Designing an antibody against a RelE/ParE family toxin

The binder covers a mostly helical face of a type II toxin-antitoxin system RelE/ParE family toxin from Gammaproteobacteria, where hydrophobic side chains lie among charged ones. All structures and outcomes here are computed predictions, with no laboratory measurement behind them.

Target sequence: MKPLAWRQAARRDVADAAVCYVDNADLRTGERFLDAVETALSYLGRHPAAGSPRYSVPLQIDGLRYWPLKGFPYLIFYVERDAHLDVWRVLHAQRDIPAWMG

Starting antibody Fv: VH: QVQLVQSGAEVKKPGASVKVSCKASGYTSKVDIIHWVRQAPGQGLEWMGYILVSWGLEEYNQKFKDRVTMTRDTSTSTVYMELSSLRSEDTAVYYCARLGRGPLVKNYWGQGTLVTVSS VL: DVVMTQSPLSLPVTLGQPASISCRSSQSLLHSNGNTYLHWFQQRPGQSPRRLIYKASNRDSGVPDRFSGSGSGTDFTLKISRVEAEDVGVYYCSQQLTVPATFGGGTKVEIK

Structure prediction before any mutation:
Amino acid sequence: MKPLAWRQAARRDVADAAVCYVDNADLRTGERFLDAVETALSYLGRHPAAGSPRYSVPLQIDGLRYWPLKGFPYLIFYVERDAHLDVWRVLHAQRDIPAWMG
Amino acid sequence: QVQLVQSGAEVKKPGASVKVSCKASGYTSKVDIIHWVRQAPGQGLEWMGYILVSWGLEEYNQKFKDRVTMTRDTSTSTVYMELSSLRSEDTAVYYCARLGRGPLVKNYWGQGTLVTVSS
Amino acid sequence: DVVMTQSPLSLPVTLGQPASISCRSSQSLLHSNGNTYLHWFQQRPGQSPRRLIYKASNRDSGVPDRFSGSGSGTDFTLKISRVEAEDVGVYYCSQQLTVPATFGGGTKVEIK
């Protein structure tokens, strides 16, 4: 199981999303979002190839995969490295992904 | 009832560091975010940064670039703010606070910690 | 950084009379999610600050209904319909839309 390395943008994405749920829905929803992120990343640490490579070629980012977050409209973008998972972004699925990754 | 209890007042010389603690008691949440805000004598409030406690994710005011570090100890429900390379203008009361942006995160402030930097 | 400008800096008020505090931001505080991240804090003498109003116009629980917030975009107002002795203190507006969060310079309310 590979450890995680968080890019600063991914850290901000998670914090912003959690705060938005707490502000606009309820405290429980914010907690469930963080739990979902943890569960997804634990799974990806065991199964790094499970994510879709759909954006790798269009964005010209070798090894880029994404994983849909269960129960939330967010995608985890990551790259498998030799010693860790490199977590790039956690973006709302309806965003213009090329614009937000660049 | 949730309380934020801070460490006691400190007197420091210029160039030293200070580490202020903020202990949460009562109910806490996985989405708990603790902010640090300071207030120089007779002056207004200045935001220093926050830490998302459960994950240890922090973001700082760039004004304090490379001088501020926020950490946590989940076993004691305590967060810390360390400010290094102290100057006389760093003399202030330092507050930890929950500063949610909506109705669900009740706003609680610690009692404040006076840090005096004297030459 | 978003600059928050308050006026007046000092506001002496007669008990029972209204008070009004203005806050202007250097950029819109409207988020794409429709929320306006402008908050009002009260700091009584010798005490830690306390939030009164969140998202421009919403009173926090336990805040008396004589306090009201209004405004949008870049211009905001805190009103106290009838000032009471316990309302003495310094009032700050704050934005939490962008990092760093910033505060206005404060408005000192005192009884004349």

Residues are numbered sequentially along each chain, and the antibody's are marked heavy or light. Each round modifies the running best, initially the starting design, and is compared with it.

Round 1 pairs heavy W55G with heavy L104V, and computed binding goes down. In CDR-H2, heavy W55 lies against target W6, V14, L34, V37 and E38, and hydrogen bonds to E38. Glycine keeps none of this. In CDR-H3, heavy V104 retains target V22 and trades D26 for L27. Losing the large ring is the likelier cause, and the pair is dropped.

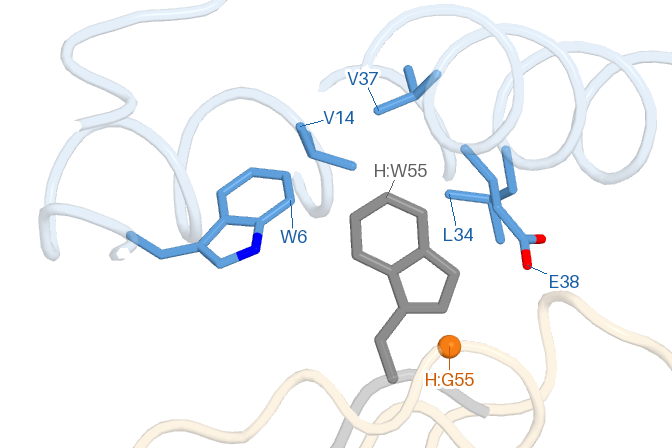
Heavy W55G beside target W6, V14, L34, V37 and E38, with the old side chain gray, the new one orange and target residues blue. These views use one predicted model apiece and draw its polar contacts as dashes; the text counts only contacts that most of the models share.

Round 2, heavy S29V with heavy S54F, scores below the running best. Valine cannot make the hydrogen bond from heavy S29 in CDR-H1 to target E31. Heavy S54 only grazes target L34, and phenylalanine finds no stable partner there, so the added hydrophobic bulk seems to buy little. Neither is kept.

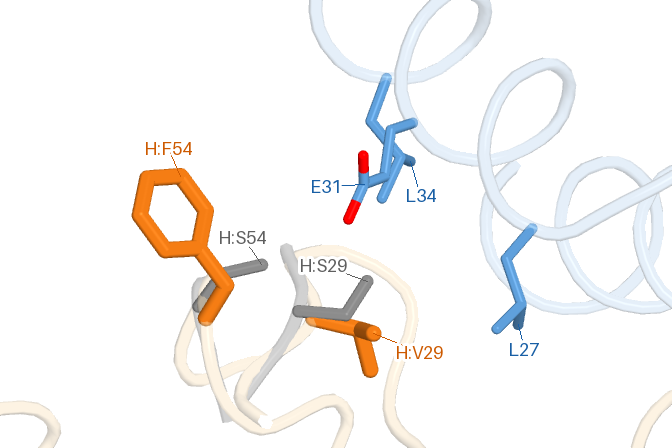
Heavy S29V and S54F with target L27, E31 and L34.

Round 3 combines heavy K30H, W55H and L57Q and is predicted to be strongly deleterious. The variant cannot be placed reliably, so its contacts are unknown. It alters the heavy K30 salt bridge to target D35, the heavy W55 contacts and the heavy L57 contact with target R11. More polar residues at heavy 55 and 57 may suit this surface poorly. All three are discarded.

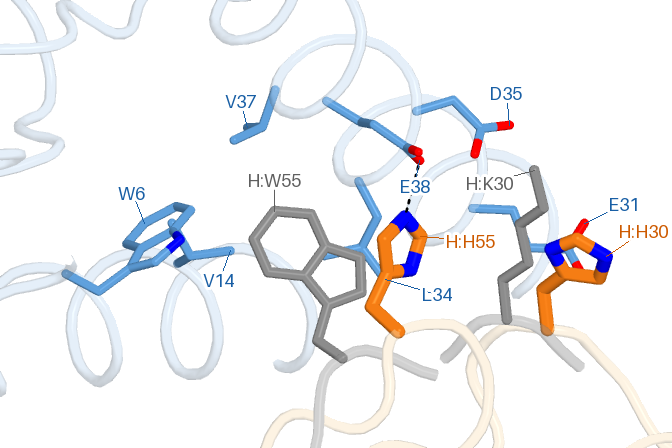
Heavy W55H and K30H with target W6, V14, E31, L34, D35, V37 and E38.

In round 4, heavy L52F joins heavy L104V, and the predicted effect is positive. Heavy L52 has no lasting contact, whereas phenylalanine reaches target A15, A18 and L34, plausibly because small alanines leave room for a ring. Heavy V104 adds target L27 to V22 and D26, and light K55 gains a hydrogen bond to target N24. Both replacements enter the running best, with their shares unresolved.

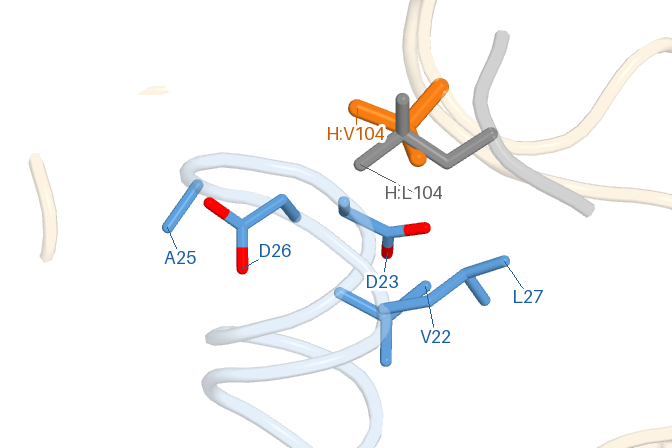
Heavy L104V with target V22, D23, A25, D26 and L27.

Round 5 brings heavy R101Y, heavy G102Y and light N35D, and computed binding falls sharply. The salt bridge and backbone hydrogen bond from heavy R101 to target D23 vanish, as does the hydrogen bond from light N35 to target N24. The tyrosines only brush the surface, and the new aspartate may repel target D23. The set is dropped.

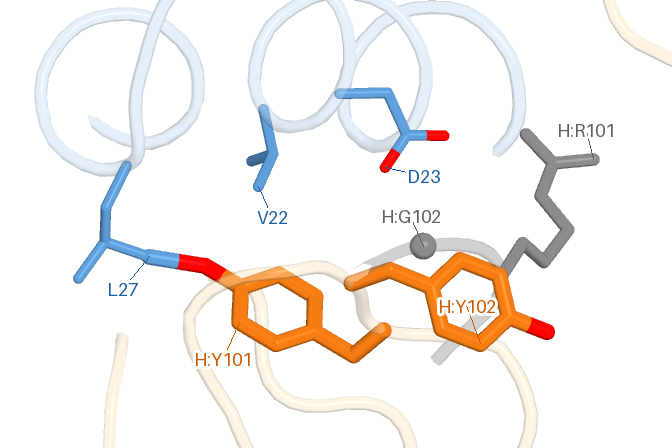
Heavy R101Y and G102Y near target V22, D23 and L27, with the old binder laid onto the new pose.

Heavy L57D and G100S, in round 6, score far below the running best. Heavy 57 exchanges its packing against target R11 for a salt bridge to R12, while heavy S100 scarcely reaches target D23. Heavy Y27 also loses target L27. The new charge pair may be a poor substitute for nonpolar contact, although the serine could contribute. Neither stays.

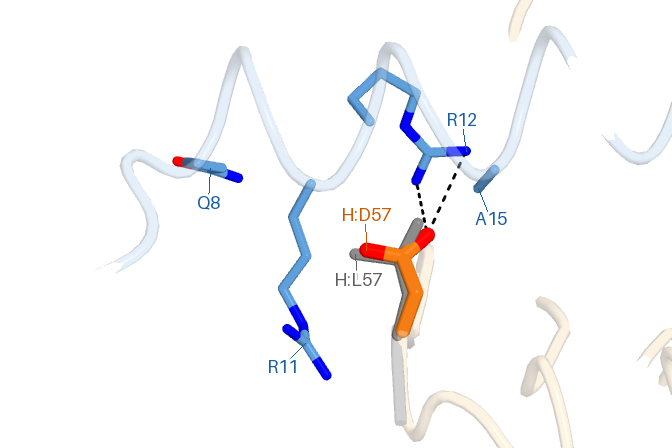
Heavy L57D with target Q8, R11, R12 and A15.

For round 7, heavy Y27A, F52Y and E59G, the predicted effect is negative. Heavy A27 no longer reaches target L27, heavy Y52 keeps target A15 but loses A18 and L34, and heavy G59 gives up the salt bridge to target R12. Any of these losses could matter, and the running best is unchanged.

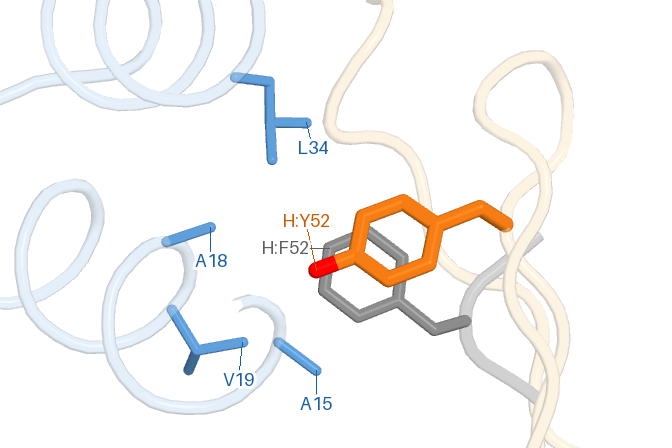
Heavy F52Y with target A15, A18, V19 and L34.

Round 8 tries heavy R101N, heavy P103H and light N35Q, which together are predicted to be neutral. Heavy N101 keeps the backbone hydrogen bond to target D23 and replaces the salt bridge with another hydrogen bond, suggesting that a charge is optional here. Heavy 103 makes little contact either way, and light Q35 loses the bond to target N24. None is carried forward.

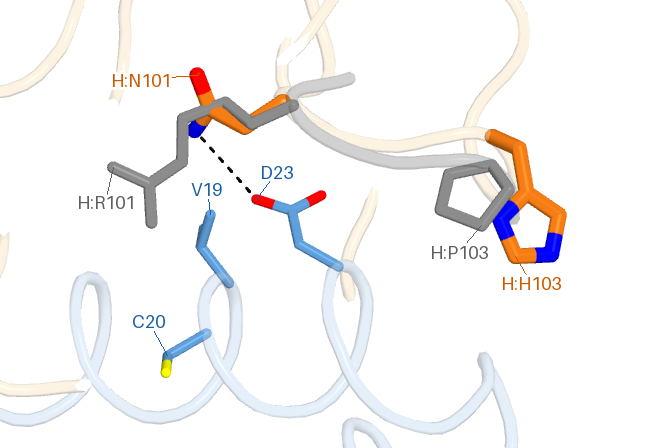
Heavy R101N and P103H with target V19, C20 and D23.

With heavy Y27A, S29K and V31K in round 9, computed binding drops steeply. Heavy V31 nestles among target V22, G30, E31 and L34, while lysine keeps only E31, forming a salt bridge. Heavy 27 and 29 lose their contacts, and heavy K30 loses its bridge to target D35. The lysines appear to unseat CDR-H1, and the set is discarded.

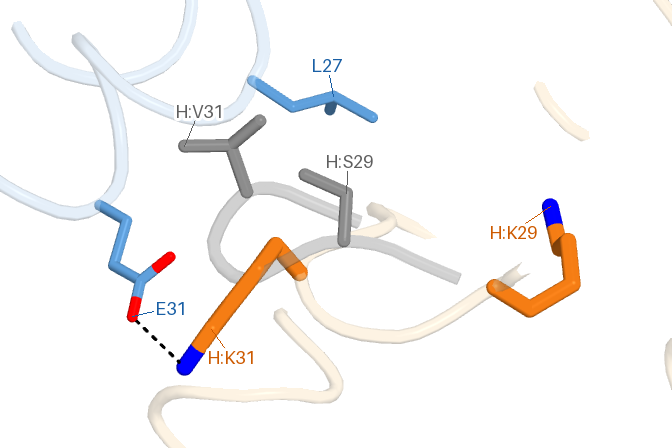
Heavy V31K and S29K near target L27 and E31, with the old binder laid onto the new pose.

Round 10 pairs heavy Y27A with V104W and scores about level with the running best. Heavy 27 again loses target L27. Heavy W104 leaves target V22 and L27, rests on A25 and D26, and hydrogen bonds to the A25 backbone. Unless the effects cancel, both positions seem tolerant. The pair is not kept.

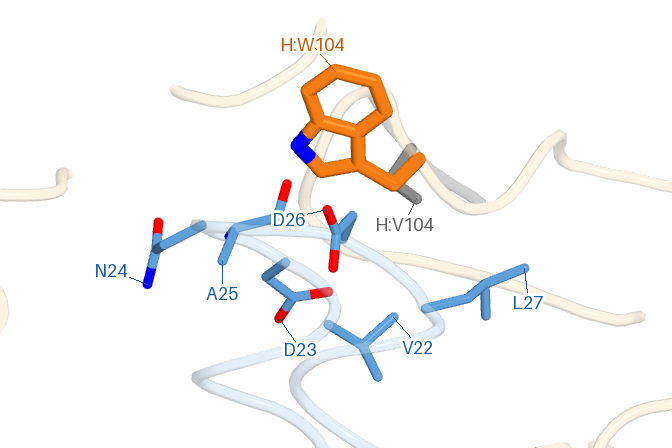
Heavy V104W with target V22, D23, N24, A25, D26 and L27.

Round 11 makes one replacement, heavy L57F, and it is predicted to be beneficial. The ring keeps leucine's contact with target R11 and adds W6, probably extending the nonpolar surface beside heavy W55. The backbone of heavy E58 also gains a hydrogen bond to target Q8, although heavy Y27 loses target L27. Heavy F57 joins the running best.

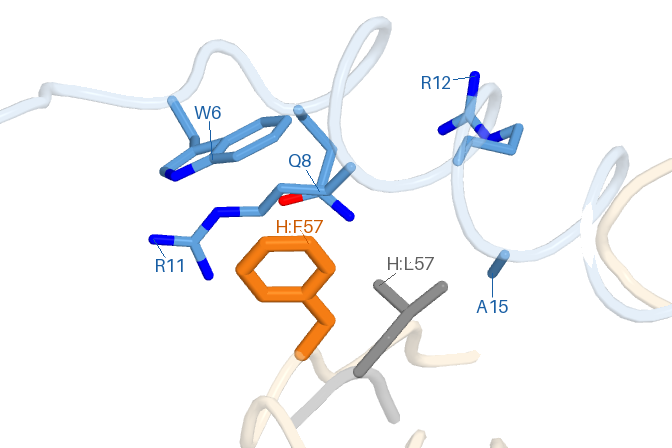
Heavy L57F with target W6, Q8, R11, R12 and A15.

Heavy G102S, alone in round 12, leaves computed binding essentially unchanged. Glycine's backbone hydrogen bond to target D23 gives way to simple contact, while light Y37 picks up a hydrogen bond to D23. The exchange looks even, and glycine stays.

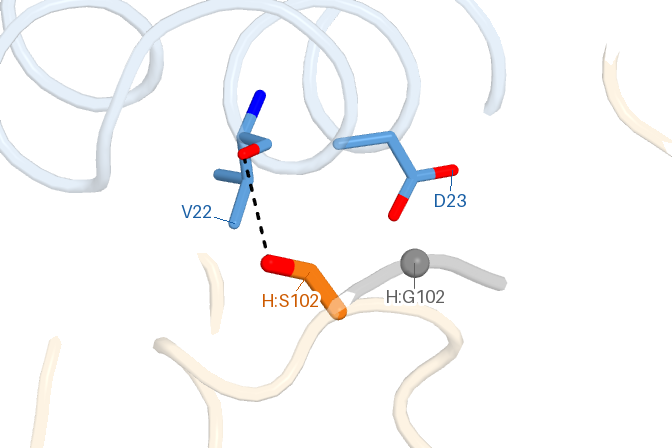
Heavy G102S with target V22 and D23.

Round 13, heavy V31R with light Y37W, has a strongly negative predicted effect. Arginine bridges to target E31 and touches L27, but abandons A18, V22, G30 and L34. As in round 9, heavy K30 loses target D35, suggesting that a long cation fits poorly at heavy 31. Light W37, in CDR-L1, moves into closer contact with target D23, and its share is unknown. Both are dropped.

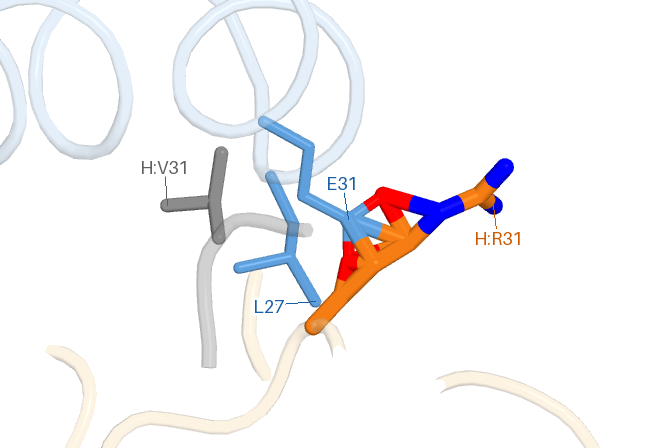
Heavy V31R near target L27 and E31, with the old binder laid onto the new pose.

Round 14 combines heavy E58T, R101K and V105L, and computed binding goes up. Heavy T58 keeps the backbone bond to target Q8 but loses the R11 salt bridge. Heavy K101 gives up bridges to target D16 and D23 and lies against V19. Heavy L105 settles onto target V22, which valine hardly reaches. Added nonpolar contact may help, but the contacts do not fully explain the gain. All three enter the running best.

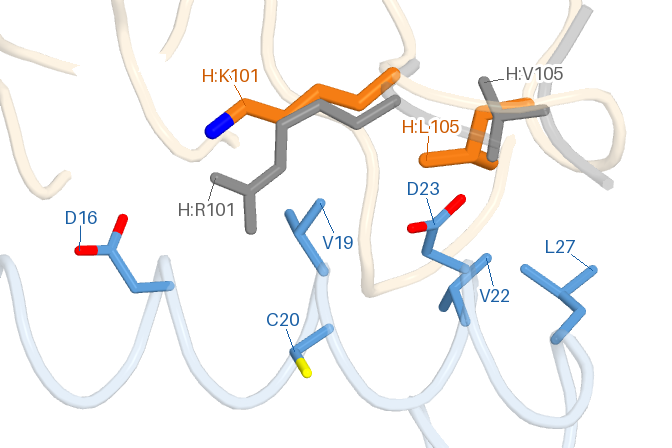
Heavy R101K and V105L with target D16, V19, C20, V22, D23 and L27.

In round 15, heavy F52M, E59D and K101R score above the running best. Heavy M52 keeps target A15 but loses L34. The shorter heavy D59 retains the bonds to target Q8 and R12 and now also packs against R12. Heavy R101 holds target V19 while restoring the D16 bridge, and heavy S29 regains its hydrogen bond to target E31. These additions may explain the gain, and all three replacements are kept.

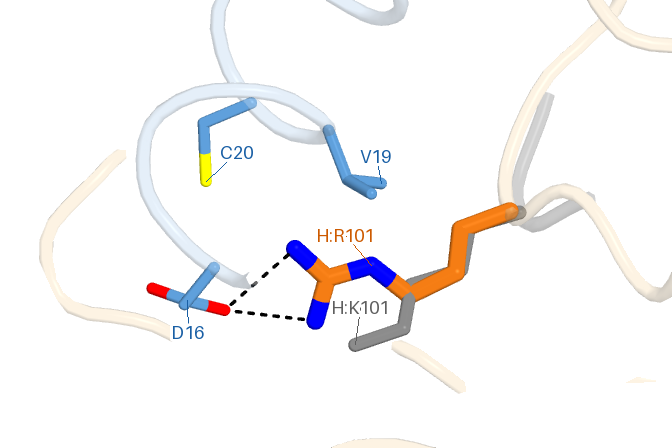
Heavy K101R with target D16, V19 and C20.

This design is the overall best, scoring far above the start with a confidently predicted interface. It carries heavy L52M, L57F, E58T, E59D, L104V and V105L.

Its sequence: VH: QVQLVQSGAEVKKPGASVKVSCKASGYTSKVDIIHWVRQAPGQGLEWMGYIMVSWGFTDYNQKFKDRVTMTRDTSTSTVYMELSSLRSEDTAVYYCARLGRGPVLKNYWGQGTLVTVSS VL: DVVMTQSPLSLPVTLGQPASISCRSSQSLLHSNGNTYLHWFQQRPGQSPRRLIYKASNRDSGVPDRFSGSGSGTDFTLKISRVEAEDVGVYYCSQQLTVPATFGGGTKVEIK

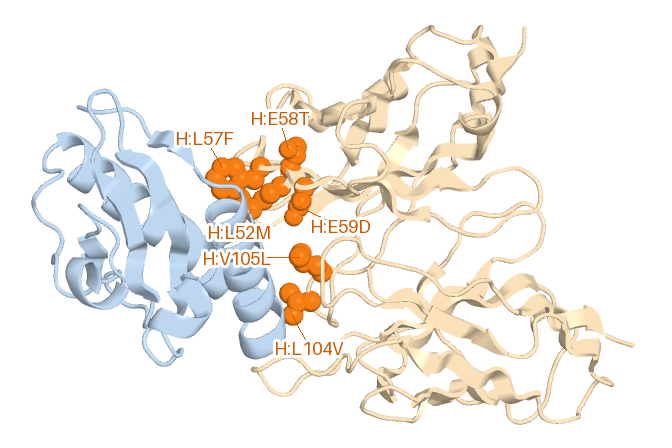
The whole final complex, with the target pale blue, the binder pale orange and side chains that differ from the start as orange spheres.

The predictions favor a nonpolar core with aromatic rings at heavy 55 and 57, covering target W6, V14, L34, V37 and R11. Only heavy L57F is shown to help on its own. Around this core, they favor phenylalanine or methionine at heavy 52 against target A15, a compact valine at heavy 31, and aliphatic residues at heavy 104 and 105 over target V22. The favored polar contacts join heavy S29 to target E31, heavy K30 to target D35, and an acidic heavy 59 to target R12. Heavy R101 pairs with target D16, though that position also accommodates lysine or asparagine.

Although tested only in combinations, the changes to avoid are shrinking heavy W55, making heavy 57 polar, putting long cations at heavy 31, and placing tyrosines at heavy 101 and 102 with an acid at light 35. In these predictions, variants that trade away packing at heavy 31 or 57 for a new salt bridge fare much worse.